Biochemist: A lone tyrosine stands out in this site, among mostly small and aliphatic side chains. What are the two proteins?

Structural biologist: The target is an ACT domain-containing protein from a Gemmatimonadota bacterium, possibly just one domain of it. Every structure and binding outcome we discuss is computed, not measured.

Target: MKDCSIQLTNKPGDLARVAQALARRGVNIKALAALSIRGEAVARILPDDIVVARSALEAANIRFTESEVHIVLLENKAGVLANVTNRLGDAGIDLEAIYVTGVADDLVELAIVSDNPKKAKKILEEF

Starting minibinder: SPYEAVAELLKNPDKGIFLVVKSDPDEPITEEEARKLIEAAANLFEVELTEEEIEALVELMKELS

In silico complex, binder last:
């Protein structure tokens, strides 16, 4: 499963242009996150179909990168997220992003993006 | 517009935001569903949102779905 990462500027229209490009091609967005890290804003988009999403962004001349994403279901409790991130960190895995993709009962579904997706997948299977 | 509200939130480096768009294209997300997702994300990442900010995020999620 892959997401698209798009650098945003401080202009409010940047996200609207991304949304319009995806809508023009009928891309279904499973999840979207917008994050501000050290004064830089990034949008991450998890589409149902990465091939259609890639084509839509290219047609609109929007620069993006693709990343492997792992989906994990966790209890929405204090300390659970910290435990997962500490386990990945102890294994030398650098996290690029974590965002919510769904909620069911007392569980939260998370997308996890890292610099070592194969190793991260093995660790995340323990949760 | 909800895009302007999100742009304002993103200017605050401590408030990073999370949007969850409904993955079922046959049924647009309801306000109740959107609020549950926003509140779950805010709770998990320990982010405080005002009612105004929540309403803007709900509007954006409905527009994207």

Biochemist: The starting design is our baseline, and substitutions always refer to the binder. Would Val20Ala with Leu44Gly bind more weakly or more strongly?

Structural biologist: More weakly, the prediction says. Binder Val20 rests on target Thr101, and binder Leu44 against target Asn76, Leu81, Val108 and Leu110. The variant has no reliable placement. Both substitutions remove hydrophobic surface, and glycine may also loosen the second helix.

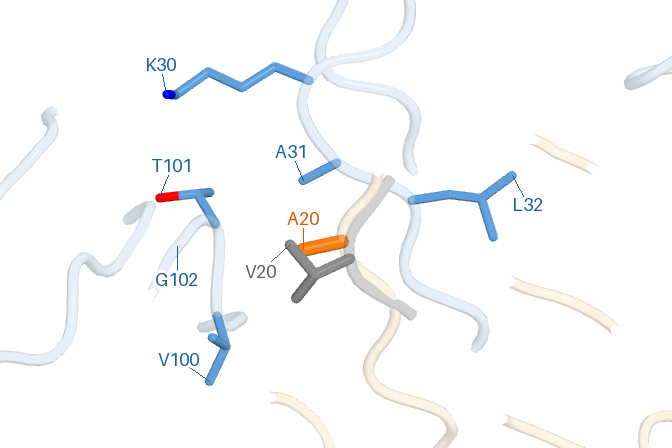
Val20Ala near target Thr101, with the old side chain gray, the new one orange and target residues blue. Here and below, any dashes link polar atoms that lie close in one sampled model; a bond that most other predictions lack is treated as absent in the text.

Biochemist: Does Leu10Lys with Ala41Trp retain, exceed or fall short of baseline binding?

Structural biologist: It is predicted to fall short, with no dependable pose. Binder Leu10 lies against target Ala34, Leu35, Ser36 and Ala41, a largely nonpolar patch that probably disfavors charge. Tryptophan may be too bulky where the binder's own Ala41 meets target Val100.

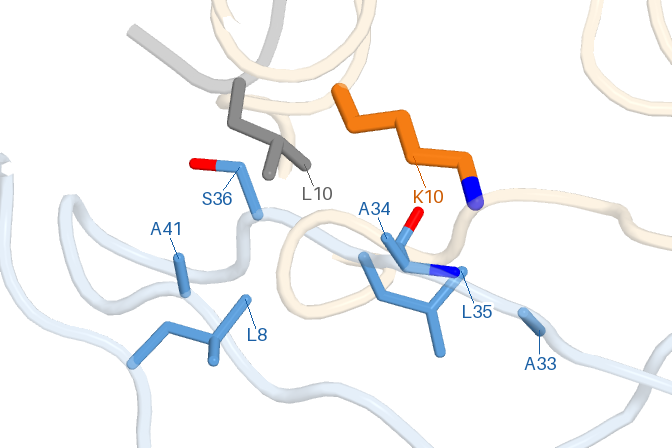
Leu10Lys laid onto the baseline pose, near target Ala34, Leu35 and Ser36.

Biochemist: Can Tyr3Arg, Glu4Leu and Lys22Glu together be regarded as beneficial?

Structural biologist: No, they are computed to be highly detrimental, leaving the pose uncertain. Binder Tyr3 covers target Leu15, Ala16 and Ala19, while binder Glu4 meets target Pro12 and binder Lys22 only grazes the target. Trading a ring for a charge on that nonpolar helix is a plausible cause.

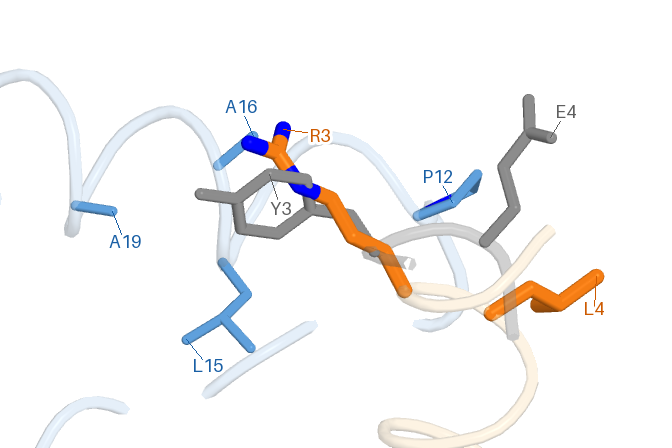
Tyr3Arg and Glu4Leu laid onto the baseline pose, beside target Pro12, Leu15, Ala16 and Ala19.

Biochemist: Would you keep or drop Val20Ile with Val21Glu?

Structural biologist: Drop it; predicted binding suffers. The binder's valines contact target Thr101 and Ile29 respectively, and the variant finds no convincing pose. A carboxylate seems a poor partner for isoleucine, though the extra bulk at position 20 could contribute.

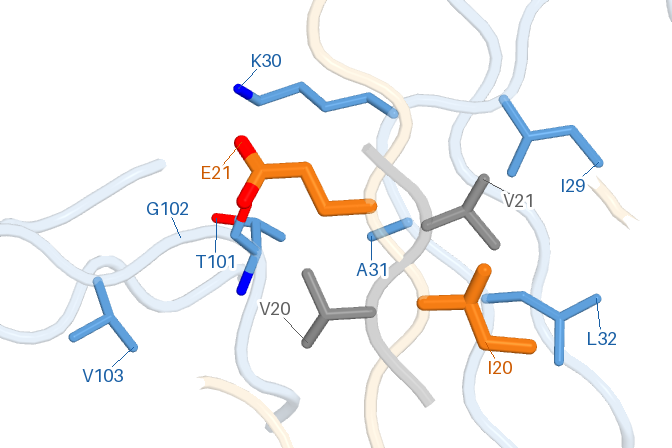
Val20Ile and Val21Glu near target Ile29 and Thr101.

Biochemist: Do Ile17Phe, Pro25Leu and Leu37Val strengthen or weaken the complex?

Structural biologist: They strengthen it in the model, so all three enter the baseline. Binder Phe17 keeps isoleucine's packing and backbone hydrogen bond with target Ala34, and also reaches target Leu32. Binder Leu25 has no steady contact where proline brushed target Asn28, and binder Val37 keeps target Val103 but loses Gly102. The ring's wider hydrophobic coverage may explain the gain, but it isn't isolated.

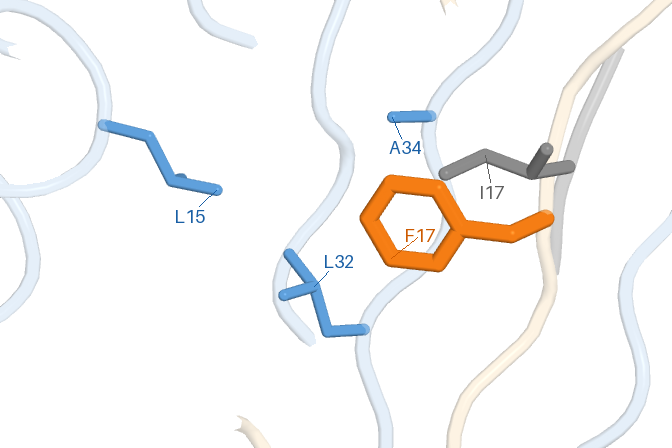
Ile17Phe beside target Leu15, Leu32 and Ala34.

Biochemist: Would Lys11Leu, Leu19Phe and Lys22Arg bind more weakly or more strongly than this new baseline?

Structural biologist: More weakly, by prediction. Binder Leu11 and Arg22 add packing against target Asn10 and Ile29. However, binder position 19 trades its backbone hydrogen bond to target Leu32 for contact with Ala33, and binder Phe18 now bonds to target Ala34. That suggests disturbed pairing between the two proteins' strands. Binder Tyr3 also loses touch with target Pro12.

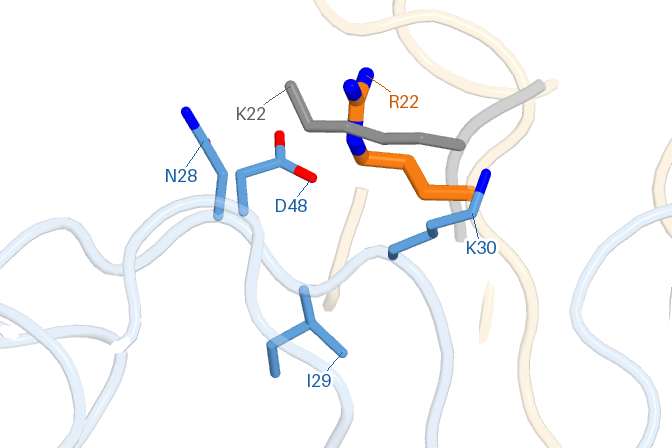
Lys22Arg near target Asn28, Ile29 and Lys30.

Biochemist: How does Phe17Trp with Leu44Val compare with the baseline?

Structural biologist: It falls short in predicted binding. Binder Val44 still reaches target Leu81 and Val108, but binder Trp17 merely skims target Ala34 and Leu35, losing phenylalanine's packing and backbone bond. The larger ring may not fit.

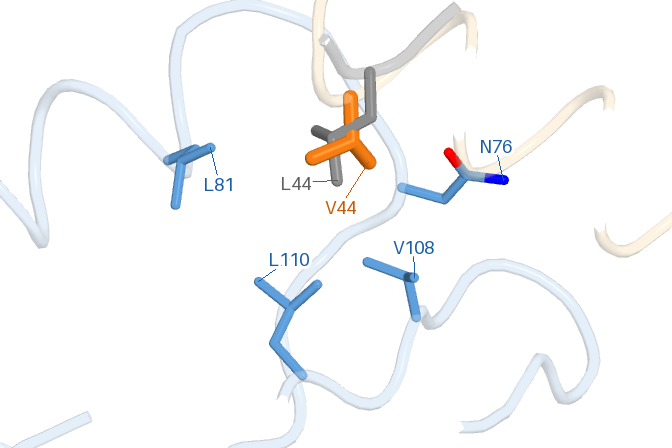
Leu44Val near target Leu81 and Val108.

Biochemist: Is Val21Gly with Ala41Asn beneficial?

Structural biologist: No, it is modelled as detrimental. Binder Gly21 keeps the backbone bond to target Lys30 but has no side chain to set against target Ile29, a likely cost. Binder Asn41 contacts target Val100 as alanine does, while binder Ala40 and Leu44 lose target Val103 and Val108 respectively.

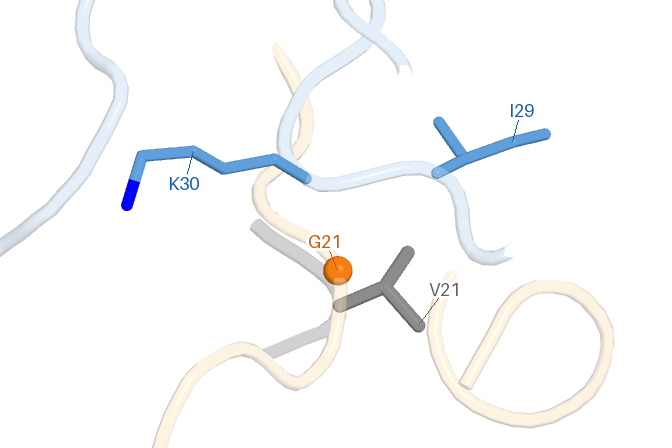
Val21Gly beside target Ile29 and Lys30.

Biochemist: Keep or drop Leu10Gln with Phe18Tyr?

Structural biologist: Drop it; predicted binding suffers badly, and no pose is trustworthy. In the baseline, binder Leu10 sits on target Ala34 and Leu35, and binder Phe18 on target Ala33, Tyr99 and Val100. Both substitutions bring polar groups to mostly nonpolar surfaces, where shedding water could be costly.

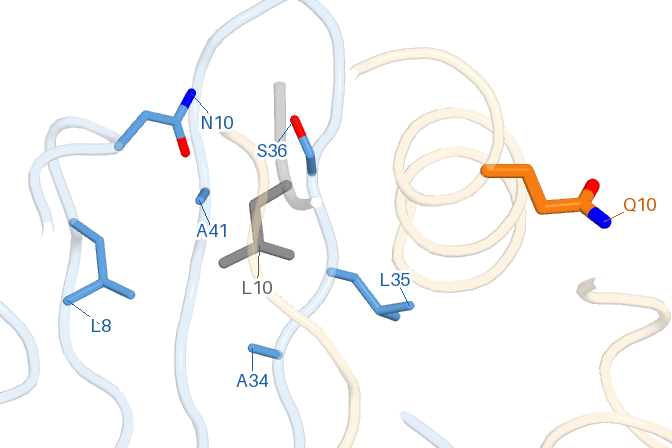
Leu10Gln laid onto the baseline pose, near target Ala34, Leu35 and Ser36.

Biochemist: Does Lys22Ile with Leu44Tyr strengthen or weaken the complex?

Structural biologist: It weakens the modelled complex. Binder Tyr44 adds target Asn76 and Leu110 to leucine's partners, but binder Ile22 loses the backbone hydrogen bond to target Lys30. Extra packing may not compensate for fraying at the end of the paired strands.

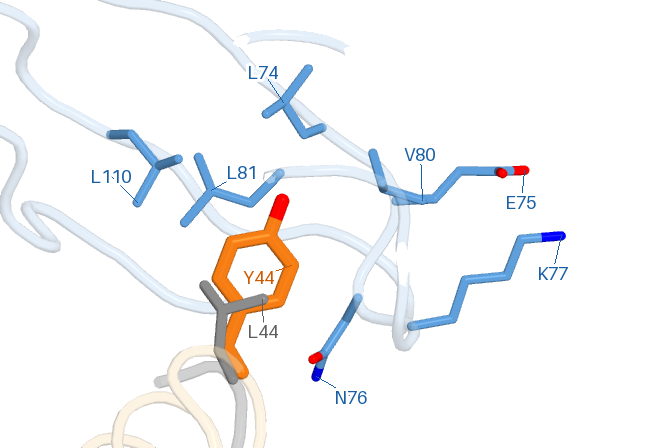
Leu44Tyr near target Asn76, Leu81 and Leu110.

Biochemist: Would Asp24Thr with Ala41Val bind more weakly or more strongly?

Structural biologist: Much more weakly, the computation suggests, with no settled pose. Binder Asp24 lies near target Glu109, so removing its charge ought to ease repulsion. Branched valine may sit poorly in the binder's helix opposite target Val100, but the contacts don't establish a cause.

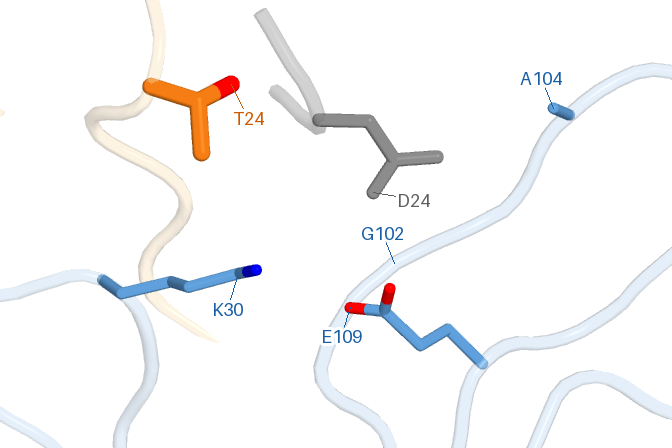
Asp24Thr laid onto the baseline pose, near target Lys30 and Glu109.

Biochemist: Does Phe18Ala with Ala41Asn retain, exceed or fall short of baseline binding?

Structural biologist: It is predicted to exceed it by a wide margin, and becomes the baseline. Binder Ala18 only lightly touches the surface that phenylalanine covered, around target Tyr99. Binder Asn41 now hydrogen-bonds to the backbone of target Val100, and binder Val37 moves from target Val103 to Val100 and Gly102, although binder Ala40 and Leu44 lose Val103 and Val108. Asn41 lacks that bond in the Val21Gly variant, which retains Phe18, so removing the ring may let the helix settle into bonding position.

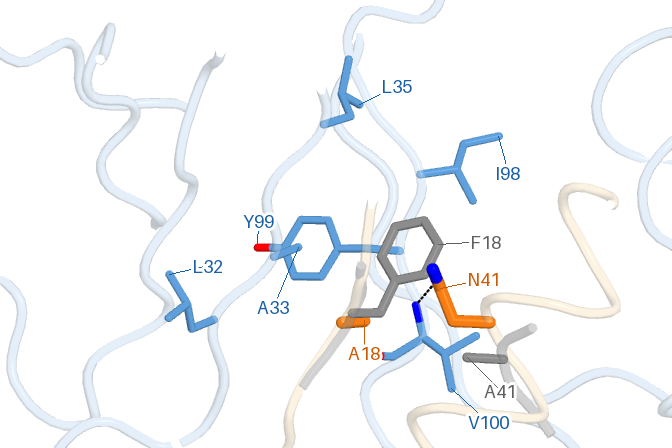
Phe18Ala and Ala41Asn near target Ala33, Tyr99 and Val100.

Biochemist: Can Pro13Lys with Val21Gly be regarded as beneficial?

Structural biologist: No, the prediction is detrimental. Binder Lys13, like proline, hardly engages the target. Binder Gly21 gains a backbone bond to target Ile29 but again gives up packing there, possibly loosening the loop. Binder Lys22 loses its bond to target Lys30, and binder Val37 leaves target Val100.

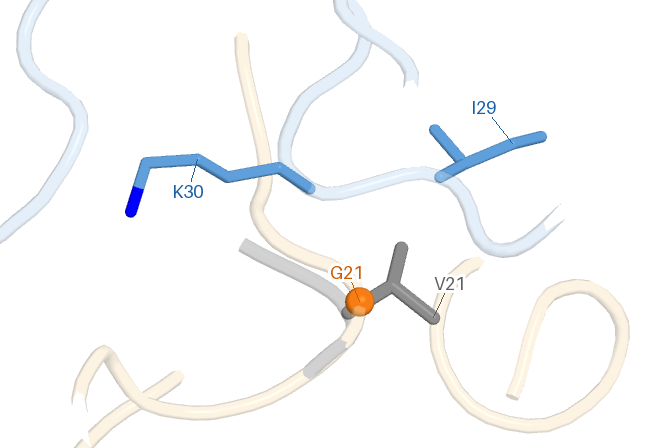
Val21Gly next to target Ile29 and Lys30.

Biochemist: Would you keep Phe17Tyr with Lys36Val?

Structural biologist: Drop it; computed binding falls sharply. Binder Val36 rests on target Val103, which lysine only brushes, but the whole pose shifts. Binder Tyr17 loses its hold on target Leu32 and Ala34, and backbone bonds from binder Lys15 and Leu19 to target Ser36 and Leu32 disappear. Perhaps that nonpolar spot cannot accommodate a hydroxyl.

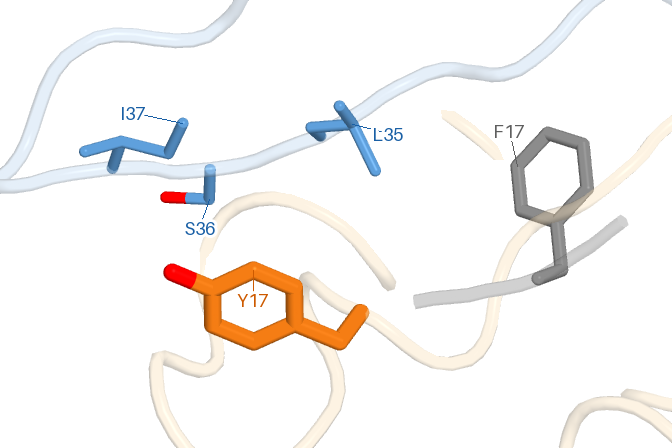
Phe17Tyr with the old binder laid onto the new pose, near target Leu35, Ser36 and Ile37.

Biochemist: Does Lys11Ala with Ala18Leu strengthen or weaken the complex?

Structural biologist: It weakens it greatly in the prediction, leaving no credible pose. Binder Lys11 scarcely contacts target Asn10, so suspicion falls on binder position 18, where leucine puts bulk back beside target Tyr99 and Val100, potentially displacing binder Asn41.

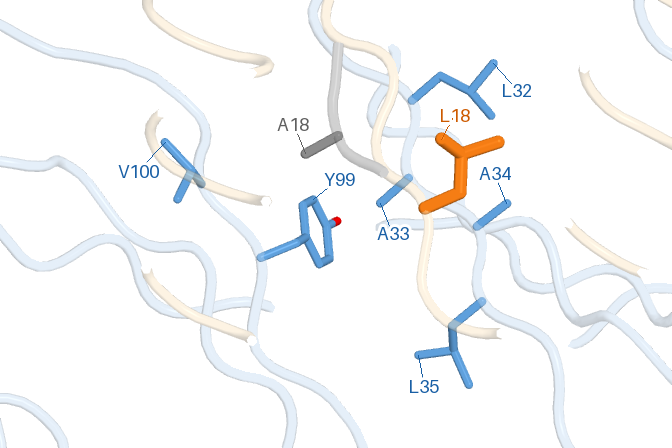
Ala18Leu laid onto the baseline pose, near target Ala33, Tyr99 and Val100.

Biochemist: Would Tyr3Ala with Val20Leu bind more weakly or more strongly?

Structural biologist: Far more weakly, as modelled, and its placement is unresolved. Alanine cannot span target Pro12, Leu15, Ala16 and Ala19 as binder Tyr3 does. Leucine may also suit the binder's strand opposite target Thr101 less well than valine.

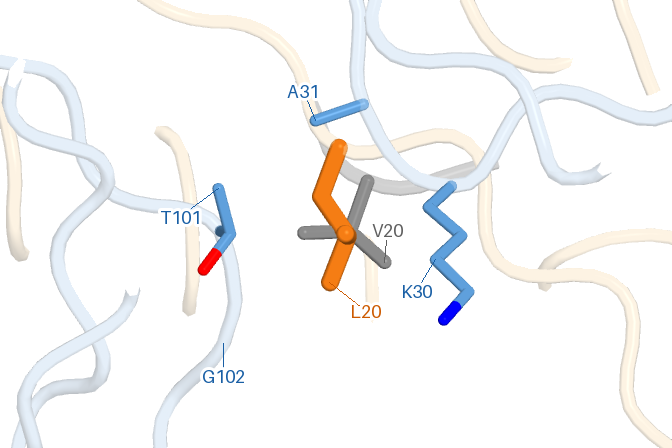
Val20Leu near target Thr101 and Gly102.

Biochemist: Do Phe17Ile, Ala18Ile and Val21Pro together match the baseline?

Structural biologist: They fall far short in predicted binding. All three new binder residues only graze the target. Their backbone bonds to target Ala34 and Lys30 go, as does packing on target Leu32, Ile29 and Thr101. Proline lacks an amide hydrogen, so it plausibly disrupts strand pairing, while Ile18 may crowd the interface.

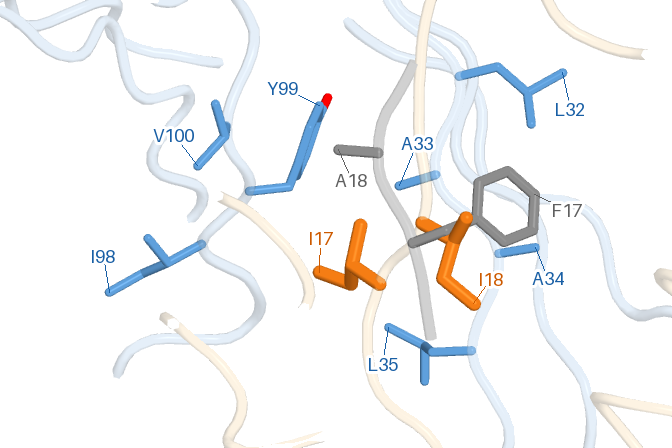
Phe17Ile and Ala18Ile near target Leu32, Ala33 and Ala34.

Biochemist: Is Val21Glu with Leu44Lys beneficial?

Structural biologist: No, it is expected to be severely detrimental, and no firm pose emerges. Binder Val21 contacts target Ile29, and binder Leu44 contacts target Leu81 and Leu110. Both hydrophobic patches would face a charge, probably at a high cost in lost hydration.

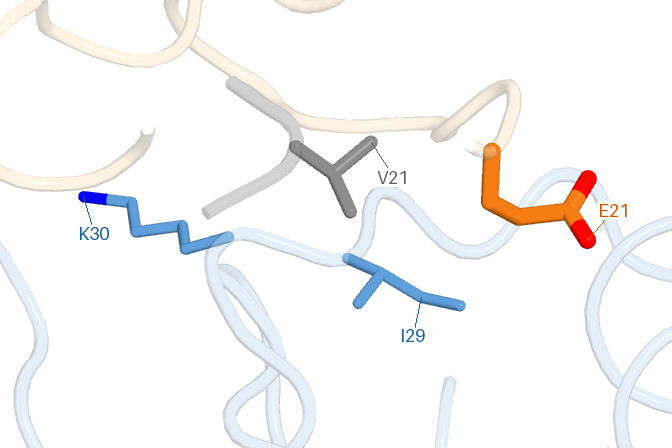
Val21Glu laid onto the baseline pose, beside target Ile29 and Lys30.

Biochemist: Keep or drop Phe17Lys with Val21Ala and Lys22Pro?

Structural biologist: Drop it; predicted binding is much poorer, with no clear pose. The binder loses its ring at target Leu32 and Ala34 and has less to set against target Ile29. Proline is also unlikely to reproduce binder Lys22's hydrogen bonds to target Asn28 and Lys30.

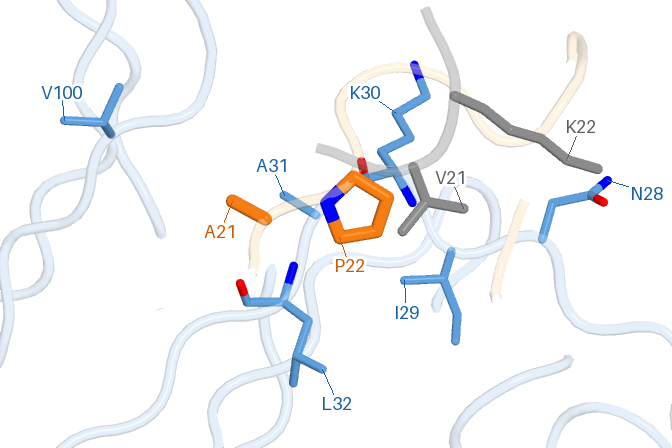
Lys22Pro and Val21Ala laid onto the baseline pose, near target Asn28, Ile29 and Lys30.

Biochemist: Which design is best overall?

Structural biologist: The one carrying Ile17Phe, Phe18Ala, Pro25Leu, Leu37Val and Ala41Asn. It has a confidently modelled interface and is predicted to bind far better than the start.

Final minibinder: SPYEAVAELLKNPDKGFALVVKSDLDEPITEEEARKVIEANANLFEVELTEEEIEALVELMKELS

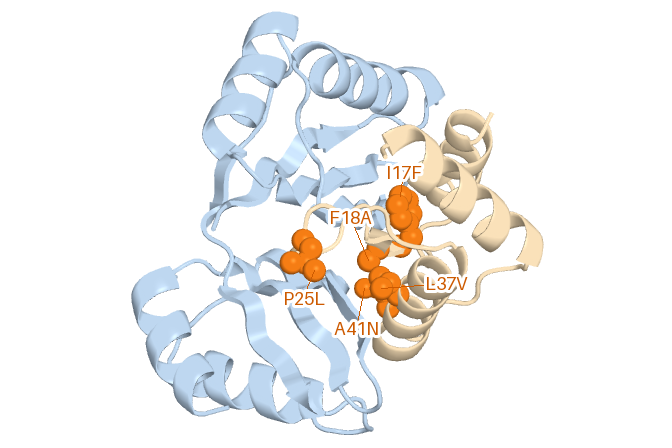
The final complex, with the target pale blue, the binder pale orange and side chains differing from the start as orange spheres.

Biochemist: What does this target want from a binder?

Structural biologist: The predictions favor intact strand pairing, with backbone bonds from binder positions 15, 17, 19, 21 and 22 to target Ser36, Ala34, Leu32 and Lys30. Nonpolar packing surrounds it: binder Tyr3 on the target helix, Leu10 at target Leu35, Phe17 at target Leu32, valines 20 and 21 at target Thr101 and Ile29, and Leu44 and Phe45 at target Leu81 and Ile98. They also favor a small residue at binder position 18, paired with Asn41 bonding to the backbone of target Val100. Binder Asp24 adds a salt bridge to target Lys30.

Since the substitutions come in groups, individual effects remain inferences. Still, the models argue against charges on the nonpolar patches, glycine at binder position 21, proline at 21 or 22, tyrosine or tryptophan at 17, and renewed bulk at 18.